# A minibinder on the surface of a response regulatory domain

The surface this binder covers is a patch of loops and helices where phenylalanines and aliphatic side chains lie among serines, aspartates and a histidine. It belongs to a response regulatory domain-containing protein from Alphaproteobacteria. The binder is a helical miniprotein of 91 residues.

Target sequence: MQVLIVESSPEIGRLWQRHLERQGMSVSLVAGQDEALQKLQTTAPDLIVLDLVLGDGSAFAIADYANYRHPDTRVIFTTNSSFFSDGSIFQHVANACAFLPKEVDPEDLTAMVEHYGKAAS

Starting binder sequence: MSRLAKFAEKILKEYKGYDGWRAKLYKYLIKKLLKYVKKAPKSKDLEEIIQEVRELGKIISNVPGIDKKTAKEYEKLVNEYVKELEKLKNQ

Modelled complex:
């Protein structure tokens, strides 16, 4: 399973990367939109773990490009915002499959990635 | 009613009838912000509200295809609103 993590915090991003790699996943970690789009030009990940609030760029631009370029790629958004807990955002982001708090237990994140990455059809 | 809330209502009126994917997302996010801003002056947890408004403000500002003048005015009004809440929290 190939996973792209888009996360501006190096501590959080590397923590998640280590947990996913322990499960045998191939993980790339980038910090913002430009790096994410460059990676998506050459690689079709099974799943993107995507920070909804980026320090540089737009999470929605990344998700939109992924949907166009790699229609089977799914997106798990991470956010500290409570605005999206009712799930209504899914009507507006076609390739989103989950929204998780950034405080999510890394083992719970790993389980979600395994679930949606295998069911990416 | 704050200047941010009035601007949000103006956007929703001006975008009435726009049905493209990006316009629908933008209207959805503006509606979420408006609901939150209307309750914020009555809330006891101003620090949490400040954090939420900053995050949602950044999300809205980065919706693709939004007019630059609209995005800039919106960002200005978010910053003003946050500063008003910070004054209330500290006093």
């Amino acid at each position: 399973m190939q996973v792209l993590i888009v996360e501006s915090s190096p501590e959080i991003g590397r923590l998640w990367q280590r947990h996913l790699e322990r499960q045998g996943m191939s993980v790339s970690l980038v910090a913002g939109q430009d790096e994410a789009l460059q990676k998506l030009q050459t690689t079709a990940p099974d799943l993107i773990v995507l920070d909804l609030v980026l320090g540089d760029g737009s999470a929605f631009a990344i998700a939109d490009y992924a949907n166009y370029r790699h229609p089977d790629t799914r997106v798990i958004f991470t956010t500290n915002s409570s605005f999206f807990s009712d799930g209504s955002i899914f009507q507006h982001v076609a390739n989103a499959c989950a929204f998780l708090p950034k405080e999510v237990d890394p083992e719970d994140l790993t389980a979600m990635v395994e679930h949606y990455g295998k069911a990416a059809s | 009613m704050s200047r941010l809330a009035k601007f949000a209502e103006k956007i929703l009126k001006e975008y009435k009838g726009y049905d493209g994917w990006r316009a629908k997302l933008y209207k959805y996010l503006i509606k979420k912000l408006l609901k939150y801003v209307k309750k914020a002056p009555k809330s006891k947890d101003l620090e949490e509200i400040i954090q939420e408004v900053r995050e949602l403000g950044k999300i809205i500002s980065n919706v693709p295809g939004i007019d630059k003048k609209t995005a800039k005015e919106y960002e200005k009004l978010v910053n003003e609103y946050v500063k008003e809440l910070e004054k209330l929290k500290n006093q």

Every structure and binding effect described here is computed, not measured. Each variant is made from the reference, meaning the best design so far, and compared with it. Target residues are always labelled as such, and all other residues are the binder's.

## The faces of helices 2 and 3

Q: How do Y28H in helix 2 and L56V in helix 3 affect the starting design?

A: The predicted effect is strongly negative, and the variant has no reliable bound position. In the reference, Y28 lies against target F84, S88, I89 and H92, hydrogen bonding to the serine and the isoleucine backbone, while L56 touches target F83. Both replacements are smaller and may leave gaps, but their effects cannot be separated.

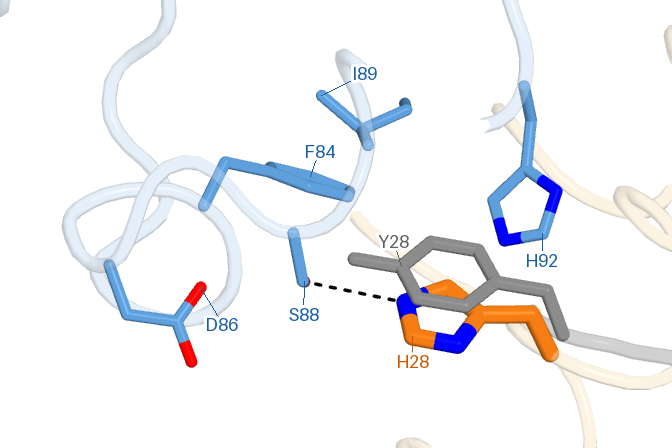
Y28H beside target F84, S88, I89 and H92, with the old side chain gray, the new one orange and target residues blue. These views use one predicted model apiece and draw its polar contacts as dashes; a bond that most other predictions lack is treated as absent in the text.

Q: What happens with R22D in helix 2 and I59K in helix 3?

A: The modelled interaction gets much weaker, leaving no dependable complex. R22 forms a salt bridge with target D64, which an aspartate would probably repel. I59 sits among target L52, V53, F60 and F84, a nonpolar cluster where a lysine's charge would be costly to bury. Either mutation could be responsible.

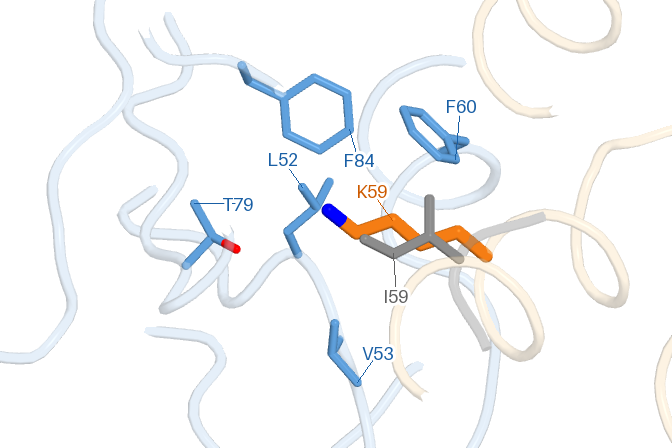
I59K, overlaid on the reference pose, among target L52, V53, F60 and F84.

Q: Does pairing W21N in helix 2 with E52Y in helix 3 make a difference?

A: The predicted effect is neutral, so the reference stays. N21 gives up the tryptophan's contact with target D64. Y52 still touches target F83 but loses the glutamate's hydrogen bonds to target S82, and L29 leaves target F60. New contacts may compensate: R22 bonds to the backbone of target H92, and E55 meets target F83.

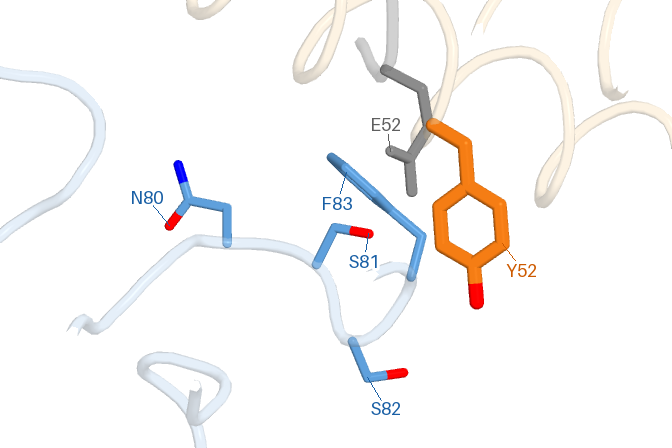
E52Y next to target N80, S81, S82 and F83.

Q: What follows from Y28T together with V63F, in the loop after helix 3?

A: The modelled interaction gets stronger, and this variant becomes the reference. T28 trades the tyrosine's broad contacts for a hydrogen bond to target H92. F63 reaches target F60, whereas V63 has no lasting partner. Nearby, K32 gains a hydrogen bond to target S88, and I59 shifts from target F84 to target F83. The new aromatic pairing plausibly helps, although neither mutation is tested alone.

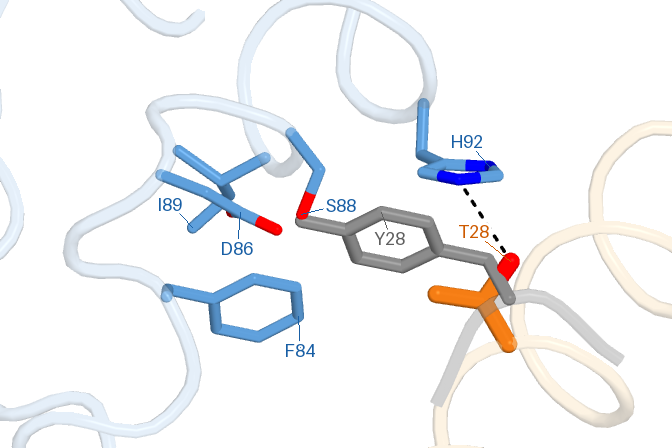
Y28T with target F84, S88, I89 and H92.

## Along the target's loops

Q: How does N62T, at the end of helix 3, fare by itself?

A: Its predicted effect is negative. N62 rests on target G57 and hydrogen bonds to its backbone, while T62 only grazes target G57 and S58. Glycine offers only backbone to bond with, and the shorter, branched threonine seems unable to reach it as the asparagine amide does.

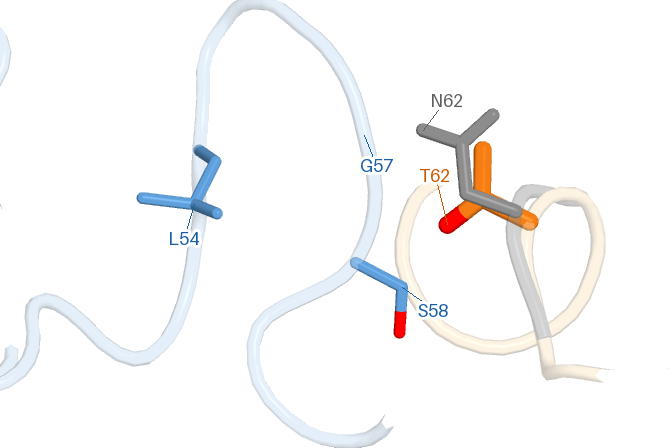
N62T near target L54, G57 and S58.

Q: What is the result of combining L56F with F63V?

A: A large negative effect is predicted, and the binder's placement becomes uncertain. F63V removes the ring that meets target F60, while L56F puts a bulkier group where leucine already touches target F83. Lost packing, crowding or both could explain the result.

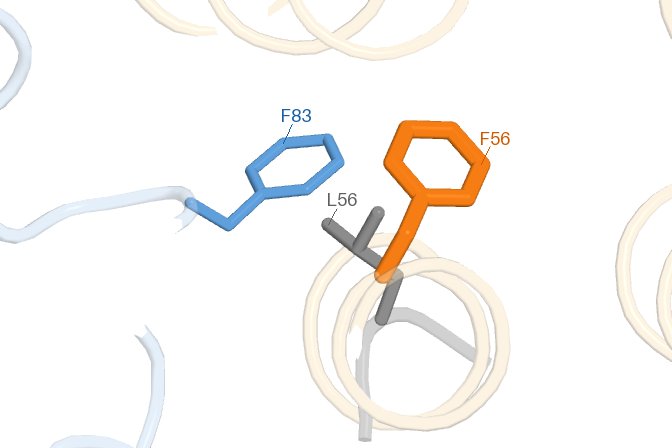
L56F facing target F83.

Q: How does the interface respond to K32W in helix 2 and E55V in helix 3?

A: The modelled interaction gets weaker. K32 forms a salt bridge with target D86, hydrogen bonds to target S88 and the target F83 backbone, and lies along target F83 and F84. W32 keeps only the packing against target F83. V55 touches target V53 and F83 but lacks the glutamate's hydrogen bond to target S81. Extra nonpolar surface apparently does not repay the lost polar bonds.

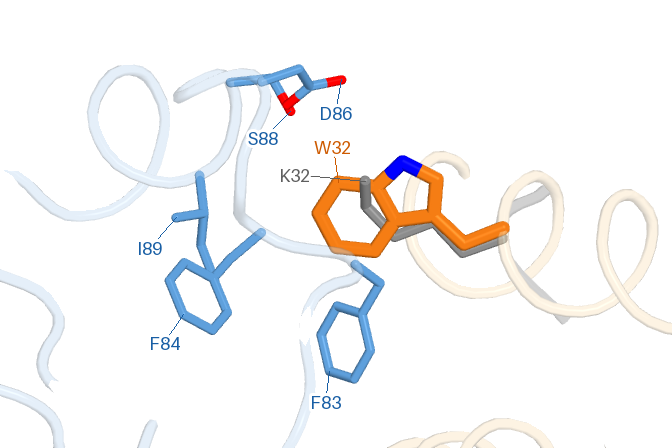
K32W with target F83, F84, D86 and S88.

## The middle of the interface and its rim

Q: What do L25H in helix 2 and N62H do together?

A: They make the modelled interaction far weaker, with no trustworthy bound arrangement. L25 nestles against target F60 and H92, where a flat, more polar histidine may fit poorly. N62H also puts the backbone hydrogen bond to target G57 at risk, so the blame may be shared.

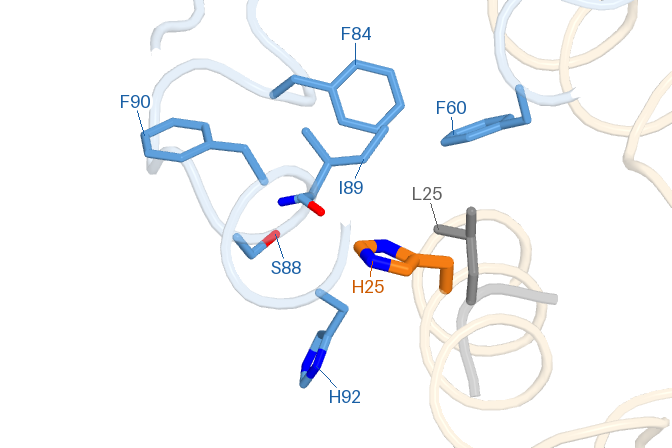
L25H near target F60, F84, I89 and H92.

Q: What if two lysines change, through K32S and K58D?

A: The predicted effect is sharply negative, and no clear docking emerges. Serine has neither the charge nor the reach that lets K32 pair with target D86. In helix 3, K58 leans on target V53, and aspartate offers less hydrocarbon for that contact. Both mutations also make the binder more negative, which may suit this aspartate-bearing patch poorly.

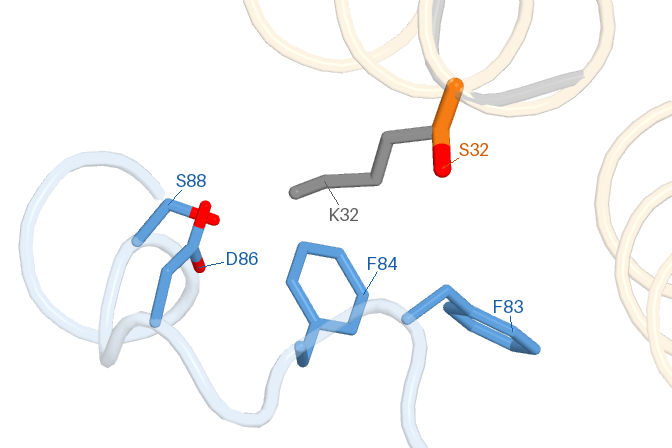
K32S, superimposed on the reference pose, with target F83, F84, D86 and S88.

Q: How does L25R compare with the reference?

A: The modelled interaction is much weaker, and the binder cannot be placed with confidence. This single mutation shows that position 25 matters in its own right. Arginine probably brings too much length and charge to the space leucine fills between target F60 and H92.

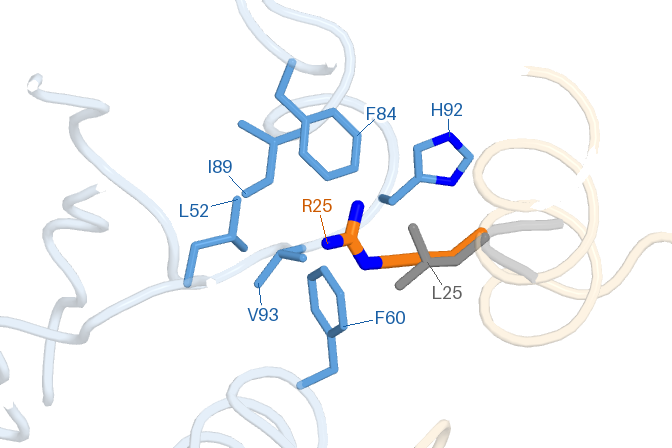
L25R, laid onto the reference pose, near target F60, F84 and H92.

Q: And what about L25I combined with E52Y?

A: The predicted effect is heavily negative, without a convincing complex. Isoleucine branches closer to the backbone than leucine and may fit target F60 and H92 less well. E52Y removes the carboxylate that bonds to target S82. Its earlier appearance in a neutral variant casts suspicion on L25I, but that variant has a different background and partner mutation.

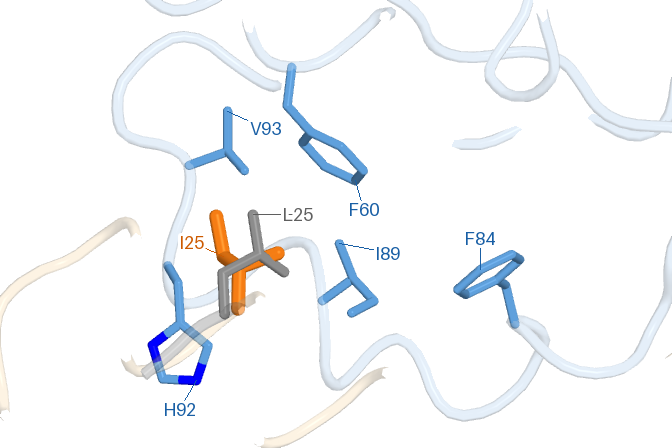
L25I beside target F60, F84, I89 and H92.

## Helix 3 and its neighbours

Q: Where do Q51Y and I59K, both in helix 3, leave the design?

A: They leave the modelled interaction far weaker and the binding geometry unresolved. Q51 has no consistent target contact, whereas I59 fits against target L52, V53, F60 and F83. Both variants containing I59K fare very badly, which suggests that this cluster rejects charge, though neither isolates the mutation.

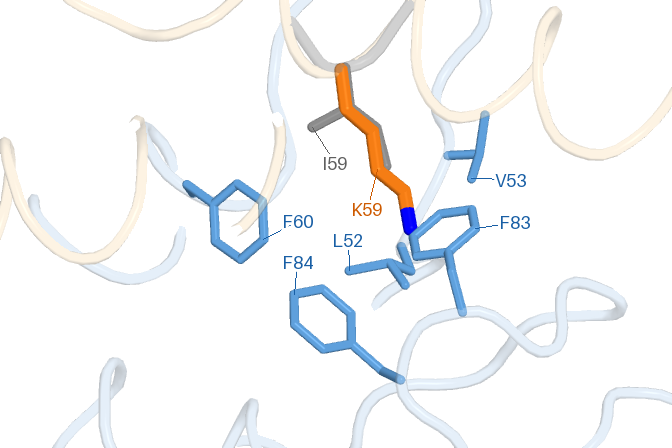
I59K, placed on the reference pose, among target L52, V53, F60 and F83.

Q: What does I59L do alone?

A: The predicted effect is positive, and L59 enters the reference. Leucine touches the same target residues as isoleucine, namely target L52, V53, F60 and F83, while E55 gains contact with target F83. The contacts explain little here. Leucine may fill the space more comfortably, or its greater preference for helices may help.

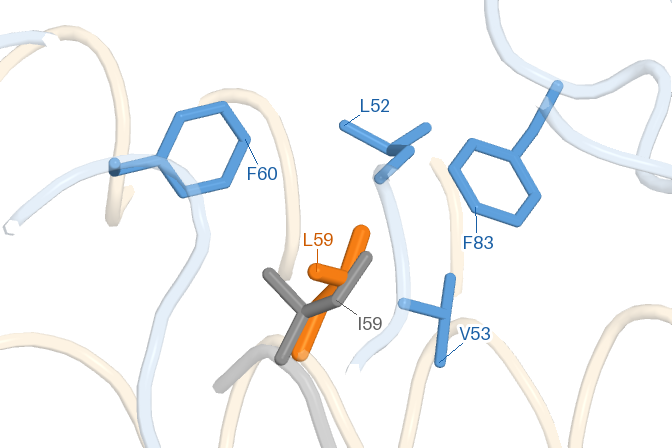
I59L against target L52, V53, F60 and F83.

Q: What happens when L59I accompanies Y81F in helix 4?

A: The modelled interaction weakens greatly. Position 59 keeps its partners, and position 81 has no regular target contact with either side chain. Elsewhere, L29 and K32 lose their packing on target F84, although other contacts appear, including K32 with target I89. Undoing I59L probably explains part of the drop, and removing the tyrosine hydroxyl might disturb the binder's own structure.

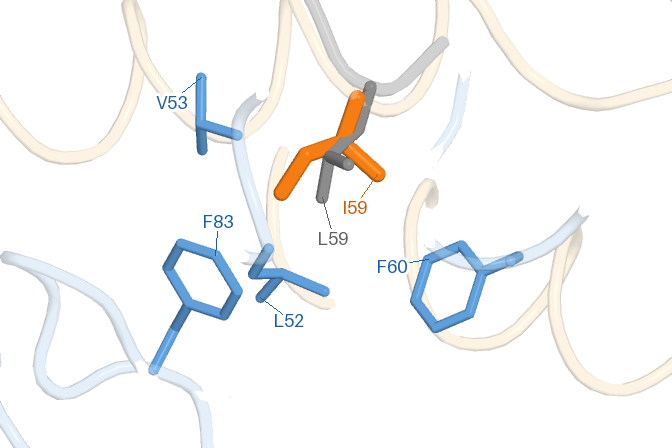
L59I with target L52, V53, F60 and F83.

Q: How does the variant with L25F and E55T rank?

A: Its predicted effect is very negative, and no credible bound structure results. Phenylalanine may be too bulky for the leucine's place at target F60 and H92. Threonine, meanwhile, could disturb the packing of position 55 against target V53 and F83. The pair does not reveal which matters more.

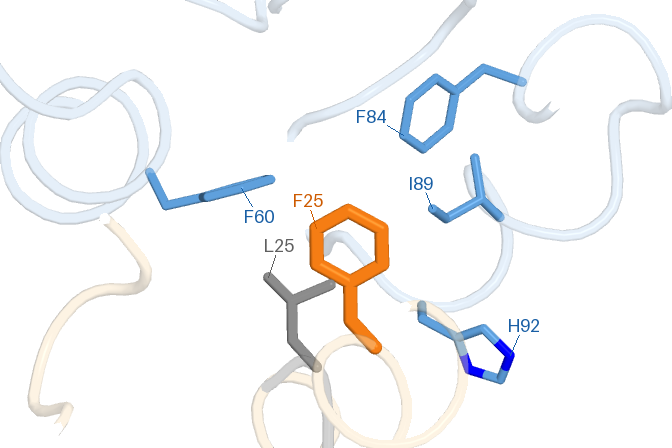
L25F near target F60, F84, I89 and H92.

Q: What comes of E48K and E55D, both in helix 3?

A: The modelled interaction gets stronger, and both mutations carry forward. E48 only brushes target S82, while K48 hydrogen bonds to it. D55 preserves the packing on target V53 and F83 and adds a hydrogen bond to target S81. These loop serines seem to reward polar partners of suitable reach, though the credit cannot be divided.

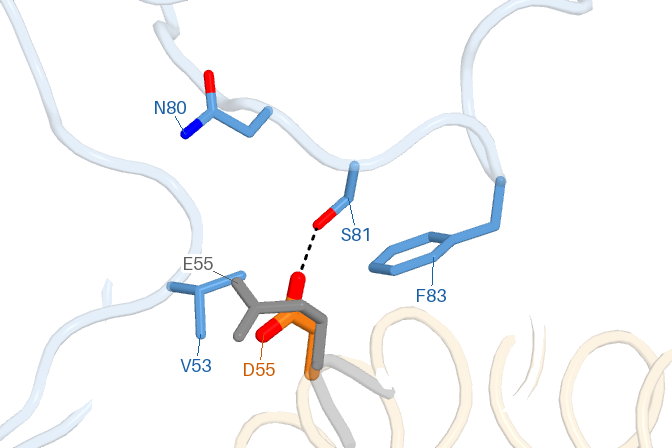
E55D beside target V53, N80, S81 and F83.

Q: What is the effect of K32E with L59V?

A: It is predicted to be strongly negative. E32 retains only a glancing contact with target F83, losing the lysine's hydrogen bonds and its salt bridge to target D86, which it probably repels. The smaller V59 still meets target V53 and F60 but no longer reaches target L52 or F83. E52 also loses a hydrogen bond to the target F83 backbone.

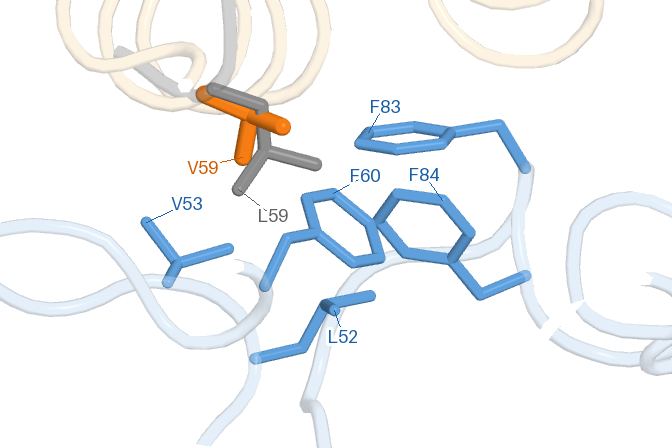
L59V among target L52, V53, F60 and F83.

## The N-terminal end of helix 2

Q: How do R22Y and L25P change the prediction?

A: The modelled interaction gets much weaker. Y22 cannot reproduce the arginine's salt bridge and hardly meets target D64. P25 keeps contact with target H92 but loses target F60. Proline also lacks a backbone NH, so it may distort the helix at this position.

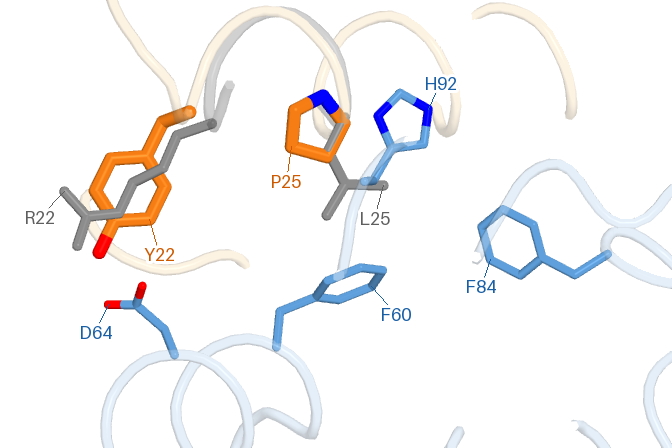
L25P and R22Y with target F60, D64, F84 and H92.

Q: How do W21P and K24S fare?

A: Their predicted effect is positive, making this variant the reference. P21 gives up the tryptophan's packing on target D64 and only skims target H92, as position 24 does both before and after. These contacts do not account for the gain. Proline is often well tolerated at the start of a helix, so an effect on the binder's shape is possible.

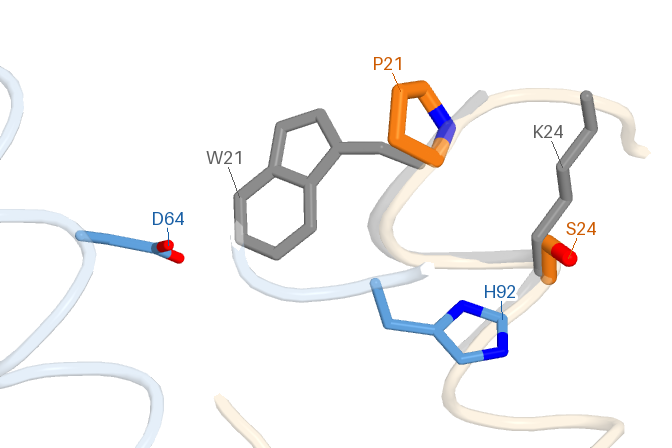
W21P and K24S near target D64 and H92.

## The whole interface

That variant is the best overall, with a confidently predicted interface and a modelled interaction far stronger than that of the start. It carries W21P, K24S, Y28T, E48K, E55D, I59L and V63F.

Final binder sequence: MSRLAKFAEKILKEYKGYDGPRASLYKTLIKKLLKYVKKAPKSKDLEKIIQEVRDLGKLISNFPGIDKKTAKEYEKLVNEYVKELEKLKNQ

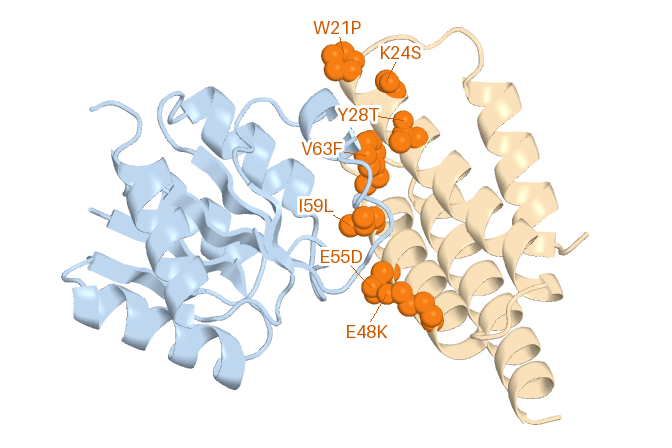
The final complex, with the target pale blue, the binder pale orange and the side chains that differ from the start shown as orange spheres.

The predictions favor a closely fitted nonpolar centre. Leucine is the preferred residue of those tried at position 25, against target F60 and H92, and at position 59, against target L52, V53, F60 and F83. In the best design, F63 and P64 also cover target F60, Y36 and L56 meet target F83, and L29 meets target F84.

Around that centre, they favor positive side chains opposite the target's aspartates: R22 for target D64, and K32 for target D86 and its neighbours. Hydrogen bonding groups suit the target's loops, with K48 and E52 at target S82, D55 at target S81, and N62 at the backbone of target G57. Large aromatic residues at positions 21 and 28 appear dispensable in the combinations tried.

The predictions argue against charge at positions 25 and 59, other shapes in place of either leucine, and the loss of either salt bridge or of the asparagine at 62. Single mutations support the choices of L25 over arginine, L59 over isoleucine and N62 over threonine. The remaining preferences rest on paired mutations and modelled contacts, and are less certain.